# Nanobody substitutions against a response regulatory domain

The target is a response regulatory domain-containing protein from unclassified Betaproteobacteria.

Target sequence: MRPAPNVAPLAPGAKRSILCIDDDVPLVRILARKLSLDGYDVRTASDPQTIVAELKKLPSPDLILLDVGLPGISGFDLLHKLRKHPTLSSLPVIMLTGHVTPEDVLHGMTSGADGYVSKPFQFDALAAAIKTVLGME

Starting nanobody, numbered sequentially along the chain: QVQLVESGGGLVQPGGSLRLSCAASGSDRPFDLMGWYRQAPGEQRESVASMTKDGITNYADSVKGRFTISRDNAKNTVALQMNSLKPEDTAVYYCHAVLASGGVVLRYWGQGTQVTVSS

Co-folded model of the target and the binder:
Amino acid sequence: MRPAPNVAPLAPGAKRSILCIDDDVPLVRILARKLSLDGYDVRTASDPQTIVAELKKLPSPDLILLDVGLPGISGFDLLHKLRKHPTLSSLPVIMLTGHVTPEDVLHGMTSGADGYVSKPFQFDALAAAIKTVLGME
Amino acid sequence: QVQLVESGGGLVQPGGSLRLSCAASGSDRPFDLMGWYRQAPGEQRESVASMTKDGITNYADSVKGRFTISRDNAKNTVALQMNSLKPEDTAVYYCHAVLASGGVVLRYWGQGTQVTVSS
Repeated sequence: MRPAPNVAPLAPGAKRSILCIDDDVPLVRILARKLSLDGYDVRTASDPQTIVAELKKLPSPDLILLDVGLPGISGFDLLHKLRKHPTLSSLPVIMLTGHVTPEDVLHGMTSGADGYVSKPFQFDALAAAIKTVLGME
Repeated sequence: QVQLVESGGGLVQPGGSLRLSCAASGSDRPFDLMGWYRQAPGEQRESVASMTKDGITNYADSVKGRFTISRDNAKNTVALQMNSLKPEDTAVYYCHAVLASGGVVLRYWGQGTQVTVSS
């Protein structure tokens, strides 16, 4: 398995960082806890103002988990904006969603997503997808 | 353990042709989507062409009429025939493939192959 072209090698002892963008606050809290136990540095954003703030922070995350059903904006619209962004365009993105046809999933992948996990999901399946996208193991 | 191996890059004069190939392994069934991205120095990575396992194609506007994507689903290979090449086509070309299984859909990447169009 090869990583996405812009996943940089880690310095020894460093942790991969994940930004979780999802308006489901209880889910985000559980994900942050479980991913932190798996050894990631995890940041979260559940509203538009926090999303913008977290995306501006340096260093950029190594991977974004992005909910499709954000209030006021589709996660696909946010993905499109990320792919046009001058410095964030190559960040790995896994989409999370519960309400898509197979055609919608393919649309997400042709729009630049690196992965897609349907809700409800098993945490182990998400964790494996993250490792695959980051080229770990 | 999906792996993608590209071939066919190189140096060519403007107006020339190249054929890129990519072999995907790690799945007994056809990948749901296979295709090509490219990235020139200092530019963002862009989709060039893609094809679903059912034969539905998508091309970037800048390559329509000049590039043709094809697949062999039995071998899980994808090719990009690049005709009438221009200096603007100079980039690293990356094979990618998408596989859906068990509620998870993932995109896999090759290491890239350099295409240089120069006189």

All structures and binding effects described here are computed predictions and have not been measured.

## Val98 to Thr and Gly103 to Arg

What happens when these two CDR3 residues of the starting binder change together?

Prediction: The effect is positive, and this mutant becomes the reference, the best design so far. Thr98 rests on target Met109, as valine did. Arg103 keeps the backbone pairing with target Ser118, adds hydrogen bonds to the backbone of Lys119 and Pro120, and lies against Pro120. Arginine's reach may help, but neither substitution is tested alone.

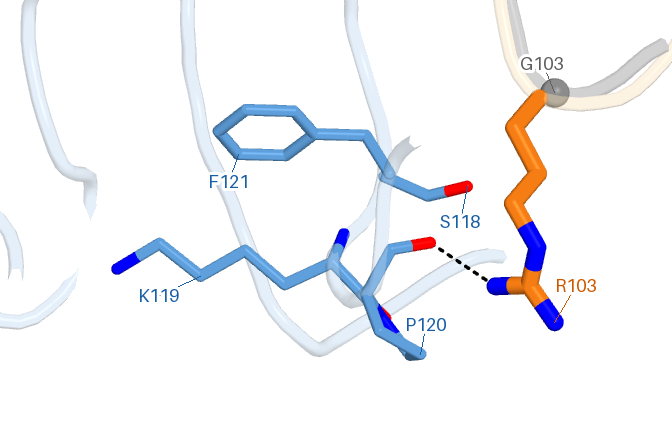
Gly103 to Arg near target Ser118, Lys119 and Pro120, with the old side chain gray, the new one orange and target residues blue. Dashes in these pictures mark polar contacts in a single prediction; the text follows the consensus of the predictions, so the two can differ.

## Thr98 to Tyr

How does an aromatic side chain fare at binder position 98?

Prediction: The mutant is superior by the score, so Tyr98 joins the reference. Threonine only packed against target Met109. Tyrosine also hydrogen-bonds to the backbone of target Met109 and Ala113, while binder Arg107 gives up its Met109 contacts. The longer side chain probably carries its hydroxyl to partners that threonine cannot reach.

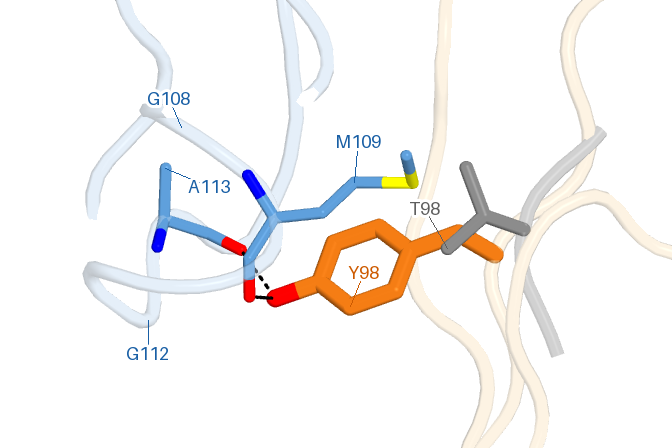
Thr98 to Tyr beside target Met109 and Ala113.

## Leu106 to Asp

What does a negative charge do at this CDR3 position?

Prediction: The effect is strongly negative, and Leu106 stays. Leucine nestles against target Ala129 and Thr132, whereas the mutant cannot be placed on the target with confidence. Burying a carboxylate on this largely nonpolar helix surface would probably be costly.

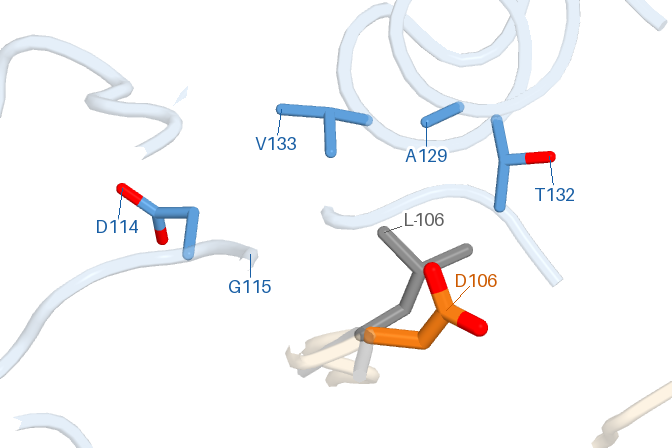
Leu106 to Asp, overlaid on the earlier design's pose, near target Ala129, Thr132 and Val133.

## Tyr98 to Leu and Arg103 to Gly

How do leucine and glycine compare at these two binder positions?

Prediction: By the score, the pair is inferior and is dropped. Leu98 still touches target Met109 but cannot make tyrosine's hydrogen bonds. Gly103 holds on to target Ser118 through its backbone and loses the contacts with Pro120. Either loss could be responsible.

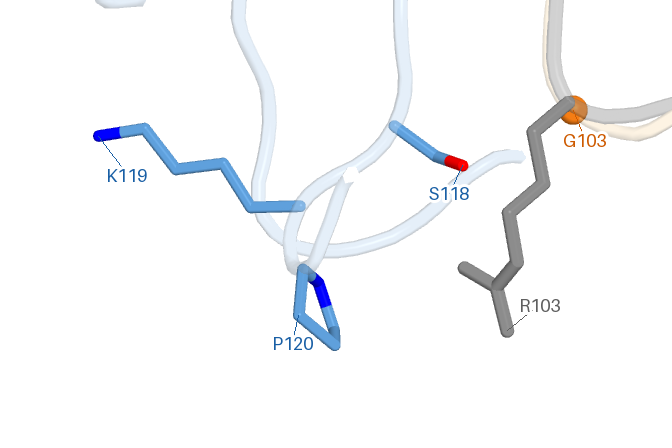
Arg103 to Gly alongside target Ser118, Lys119 and Pro120.

## Asp32 to Leu

What follows from making this CDR1 residue nonpolar?

Prediction: A positive effect follows, and Leu32 enters the reference. Both side chains contact target Met109, but leucine is likely the better match for methionine's hydrophobic surface. The gain comes even though binder Val105 stops packing against target Tyr116.

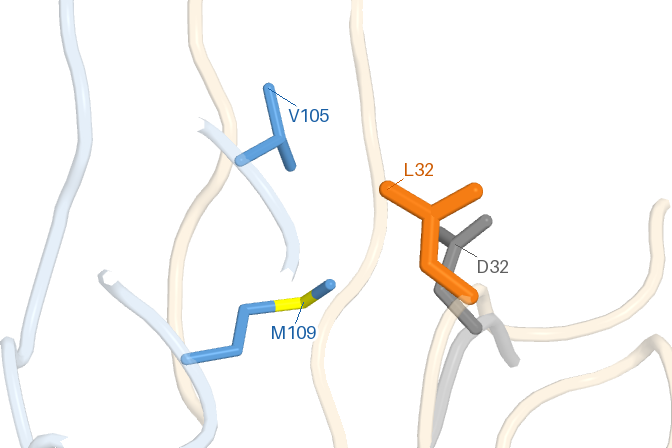
Asp32 to Leu next to target Val105 and Met109.

## Asn58 to Trp

Does a large ring in CDR2 make a difference?

Prediction: It has a negative effect, so Asn58 remains. Neither residue touches the target consistently, and elsewhere binder Arg103 actually gains a hydrogen bond to the backbone of target Pro120. The contacts do not explain this result.

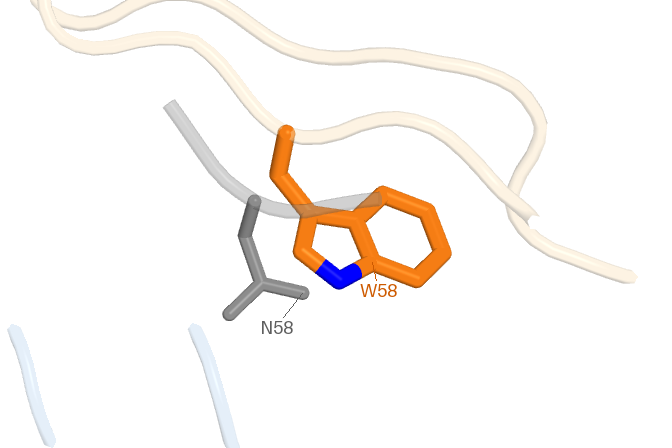
Asn58 to Trp, with no target residue near enough to be drawn.

## Arg107 to Pro

How does the binder respond to proline at this point in CDR3?

Prediction: The mutant is far inferior by the score and is set aside. Arg107 forms a salt bridge and a backbone hydrogen bond with target Asp114, and also bonds to the backbone of Gly112. Proline, lacking both charge and a backbone NH, only packs against Asp114. The binder shifts, and its Leu32 loses target Met109, suggesting that arginine helps fix the pose.

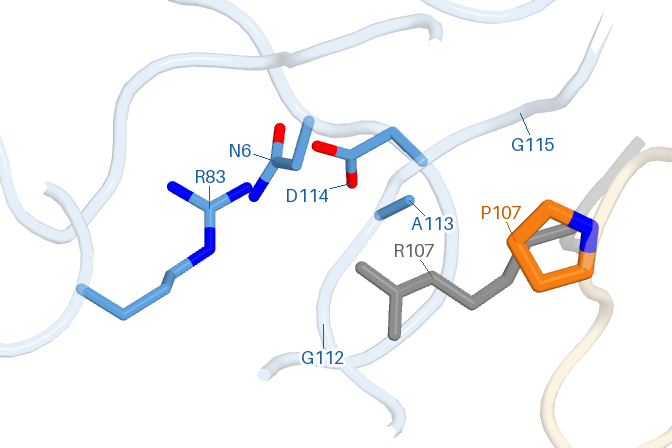
Arg107 to Pro near target Arg83, Gly112 and Asp114.

## Asn58 to Trp and Arg103 to Asp

What comes of pairing the CDR2 tryptophan with a charge reversal in CDR3?

Prediction: The combined effect is negative, and neither substitution is kept. Trp58 again has no lasting target contact. Asp103 packs against target Ser118 and pairs with its backbone, just as arginine does. Since Trp58 is unfavorable alone, aspartate's own effect is unclear.

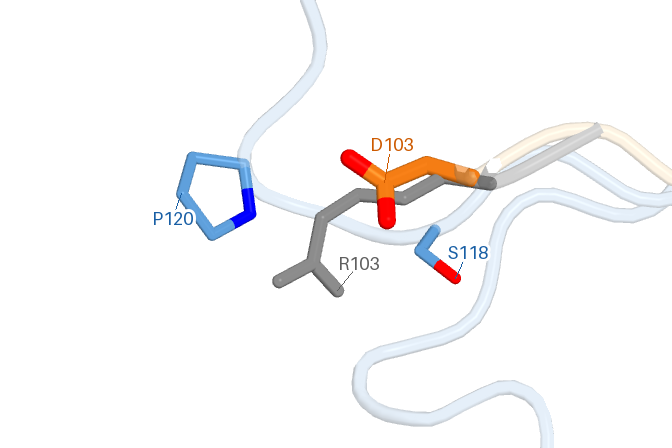
Arg103 to Asp beside target Ser118 and Pro120.

## Tyr98 to Leu and Arg103 to Gly, with Leu32 present

How does this pair behave now that the reference carries Leu32?

Prediction: Once more it is inferior by the score, leaving the reference unchanged. Leu98 lacks the hydrogen bonds to target Met109 and Ala113, and Gly103 bonds to target Ser118 without packing against it. Binder Leu32 also loses Met109. The two substitutions' contributions cannot be separated.

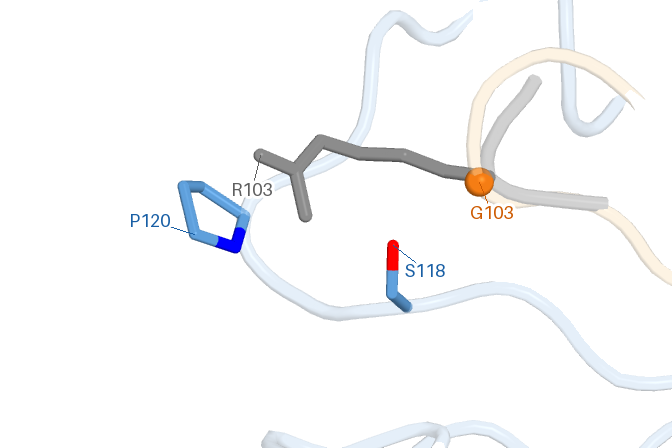
Arg103 to Gly near target Ser118 and Pro120.

## Leu106 to Thr

What does a small, uncharged polar residue do at binder position 106?

Prediction: Its effect is negative, and leucine is retained. Threonine keeps the contact with target Thr132 but no longer reaches Ala129. Together with the aspartate mutant, this suggests that the helix surface needs a hydrophobic side chain long enough to cover both.

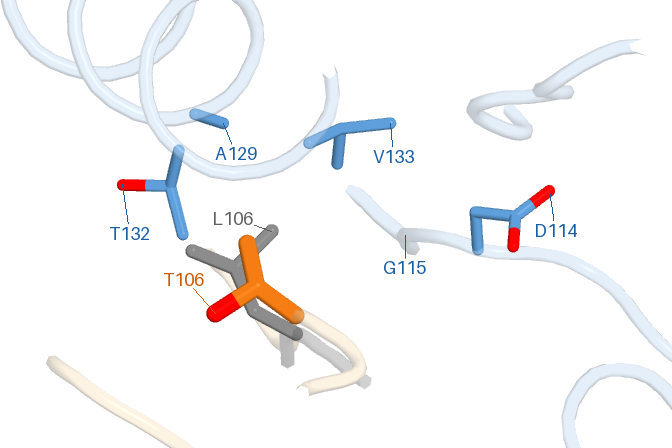
Leu106 to Thr facing target Ala129, Thr132 and Val133.

## Tyr98 to Asn

How does an amide compare with the tyrosine ring here?

Prediction: Asparagine is inferior by the score, so the binder keeps Tyr98. Contact with target Met109 survives, but the hydrogen bonds to the backbone of Met109 and Ala113 disappear. Like threonine, asparagine is polar yet apparently too short to make them.

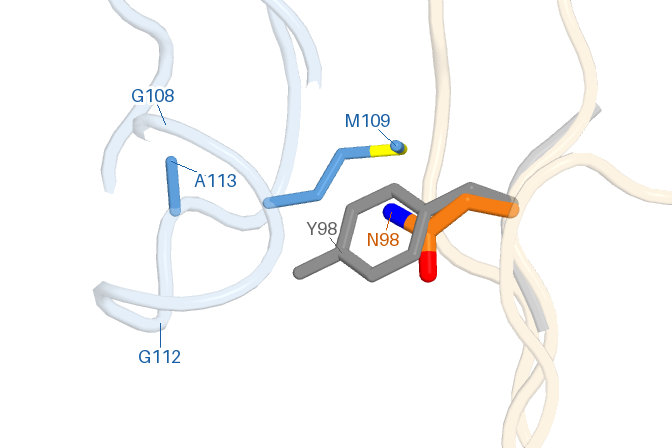
Tyr98 to Asn beside target Met109 and Ala113.

## Val105 to Phe

What does extra bulk do at binder position 105?

Prediction: The effect is negative, and valine stays in the reference. Both residues touch the target's own Val105 and pair with the backbone of target Tyr116. Phenylalanine adds packing against Tyr116, while binder Arg103 stops packing against target Ser118. The ring may disturb the loop's fit, though the contacts give no clear cause.

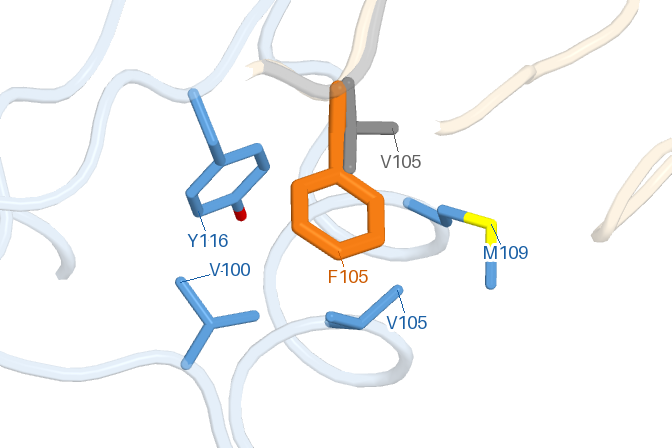
Binder Val105 to Phe among target Val100, Val105, Met109 and Tyr116.

## Leu32 to Phe

How does an aromatic ring fare at this CDR1 position?

Prediction: Phenylalanine proves inferior by the score and is not adopted. It keeps leucine's contact with target Met109 and also reaches target Val105. However, binder Tyr98 loses its hydrogen bond to Met109, and binder Arg107 no longer packs against target Gly112. The site seems to favor a nonpolar residue of moderate size.

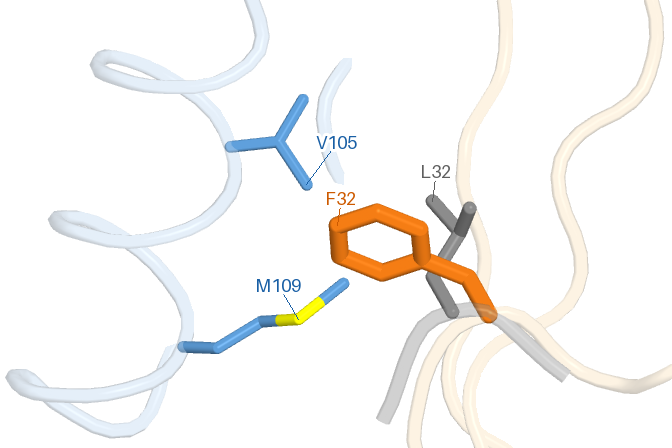
Leu32 to Phe next to target Val105 and Met109.

## Arg107 to His

What happens with histidine at binder position 107?

Prediction: A large negative effect results, and Arg107 is kept. Histidine preserves the backbone pairing with target Asp114 and bonds to the backbone of Ala113, but the salt bridge and the Gly112 contacts are gone. Binder Leu32 also loses target Met109. Backbone pairing thus appears insufficient without a long, positively charged side chain.

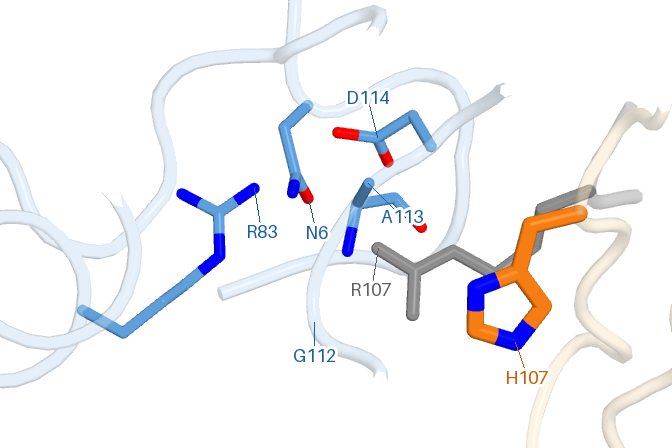
Arg107 to His near target Gly112, Ala113 and Asp114.

## Tyr108 to Asp

How does an acid compare with tyrosine at the end of CDR3?

Prediction: The mutant is inferior by the score, so Tyr108 remains. Tyrosine lies against target Thr132, whereas aspartate leaves that surface and only grazes target Arg2. So faint a contact with an opposite charge probably cannot replace the ring's packing.

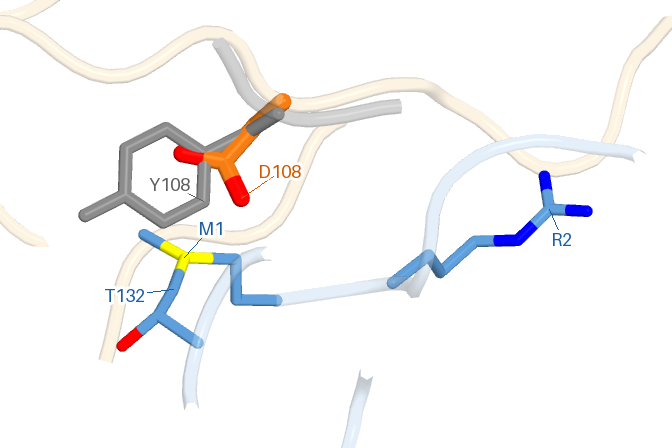
Tyr108 to Asp near target Met1, Arg2 and Thr132.

## Arg107 to Glu

What does reversing the charge do, given that target Arg83 and Asp114 are both nearby?

Prediction: The effect is strongly negative, and the reference stands. Glutamate removes the like-charge pairing with target Arg83 and forms a salt bridge with target Arg2, but now sits close to the negative Asp114. The pose shifts, and the Gly112 contacts are lost. As with proline and histidine, losing the Asp114 salt bridge is a likely cause.

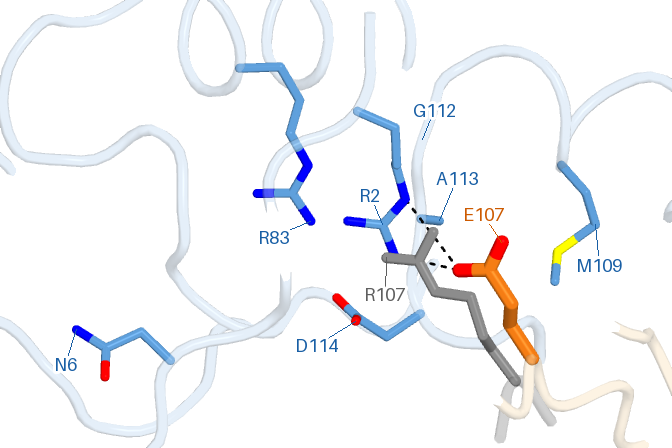
Arg107 to Glu among target Arg2, Arg83 and Asp114.

## What this target favors

The best design carries Asp32 to Leu, Val98 to Tyr and Gly103 to Arg. By the score it is far superior to the start, and its interface is predicted with confidence.

Final sequence: QVQLVESGGGLVQPGGSLRLSCAASGSDRPFLLMGWYRQAPGEQRESVASMTKDGITNYADSVKGRFTISRDNAKNTVALQMNSLKPEDTAVYYCHAYLASGRVVLRYWGQGTQVTVSS

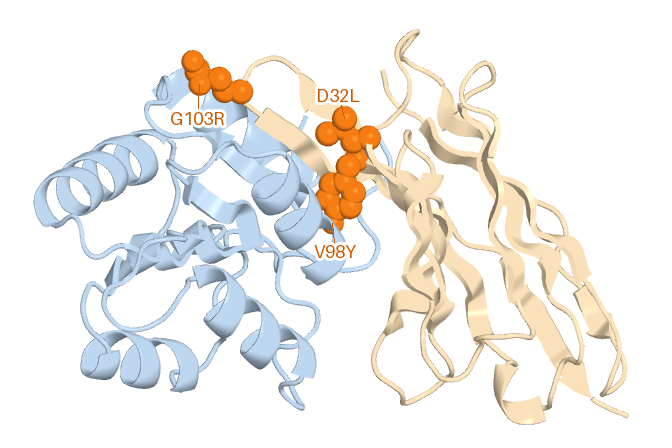
The whole final complex, with the target pale blue, the binder pale orange and the side chains that differ from the start as orange spheres.

The predictions favor a CDR3 that runs along the target's strand, with binder residues 103, 105 and 107 pairing through their backbones with target Ser118, Tyr116 and Asp114. Binder position 107 needs arginine's reach and positive charge toward Asp114, and position 106 needs a leucine-like hydrophobic group against target Ala129 and Thr132. Binder Tyr108 adds packing on Thr132.

Around target Met109, the predictions favor leucine at binder position 32 and tyrosine at 98, which combines packing with hydrogen bonds to the target backbone. Arg103 is retained, but its separate contribution is unresolved. Binder framework residues Arg45, Tyr94 and Trp109 rest on target Pro5, though no mutant tests them.

The largest predicted losses come from proline, histidine or glutamate at binder position 107 and from aspartate at 106. The predictions also argue against short polar residues at 98 and 106, aspartate at 32 or 108, tryptophan at 58, and phenylalanine at 32 or 105, where the ring's added contacts still give an inferior design.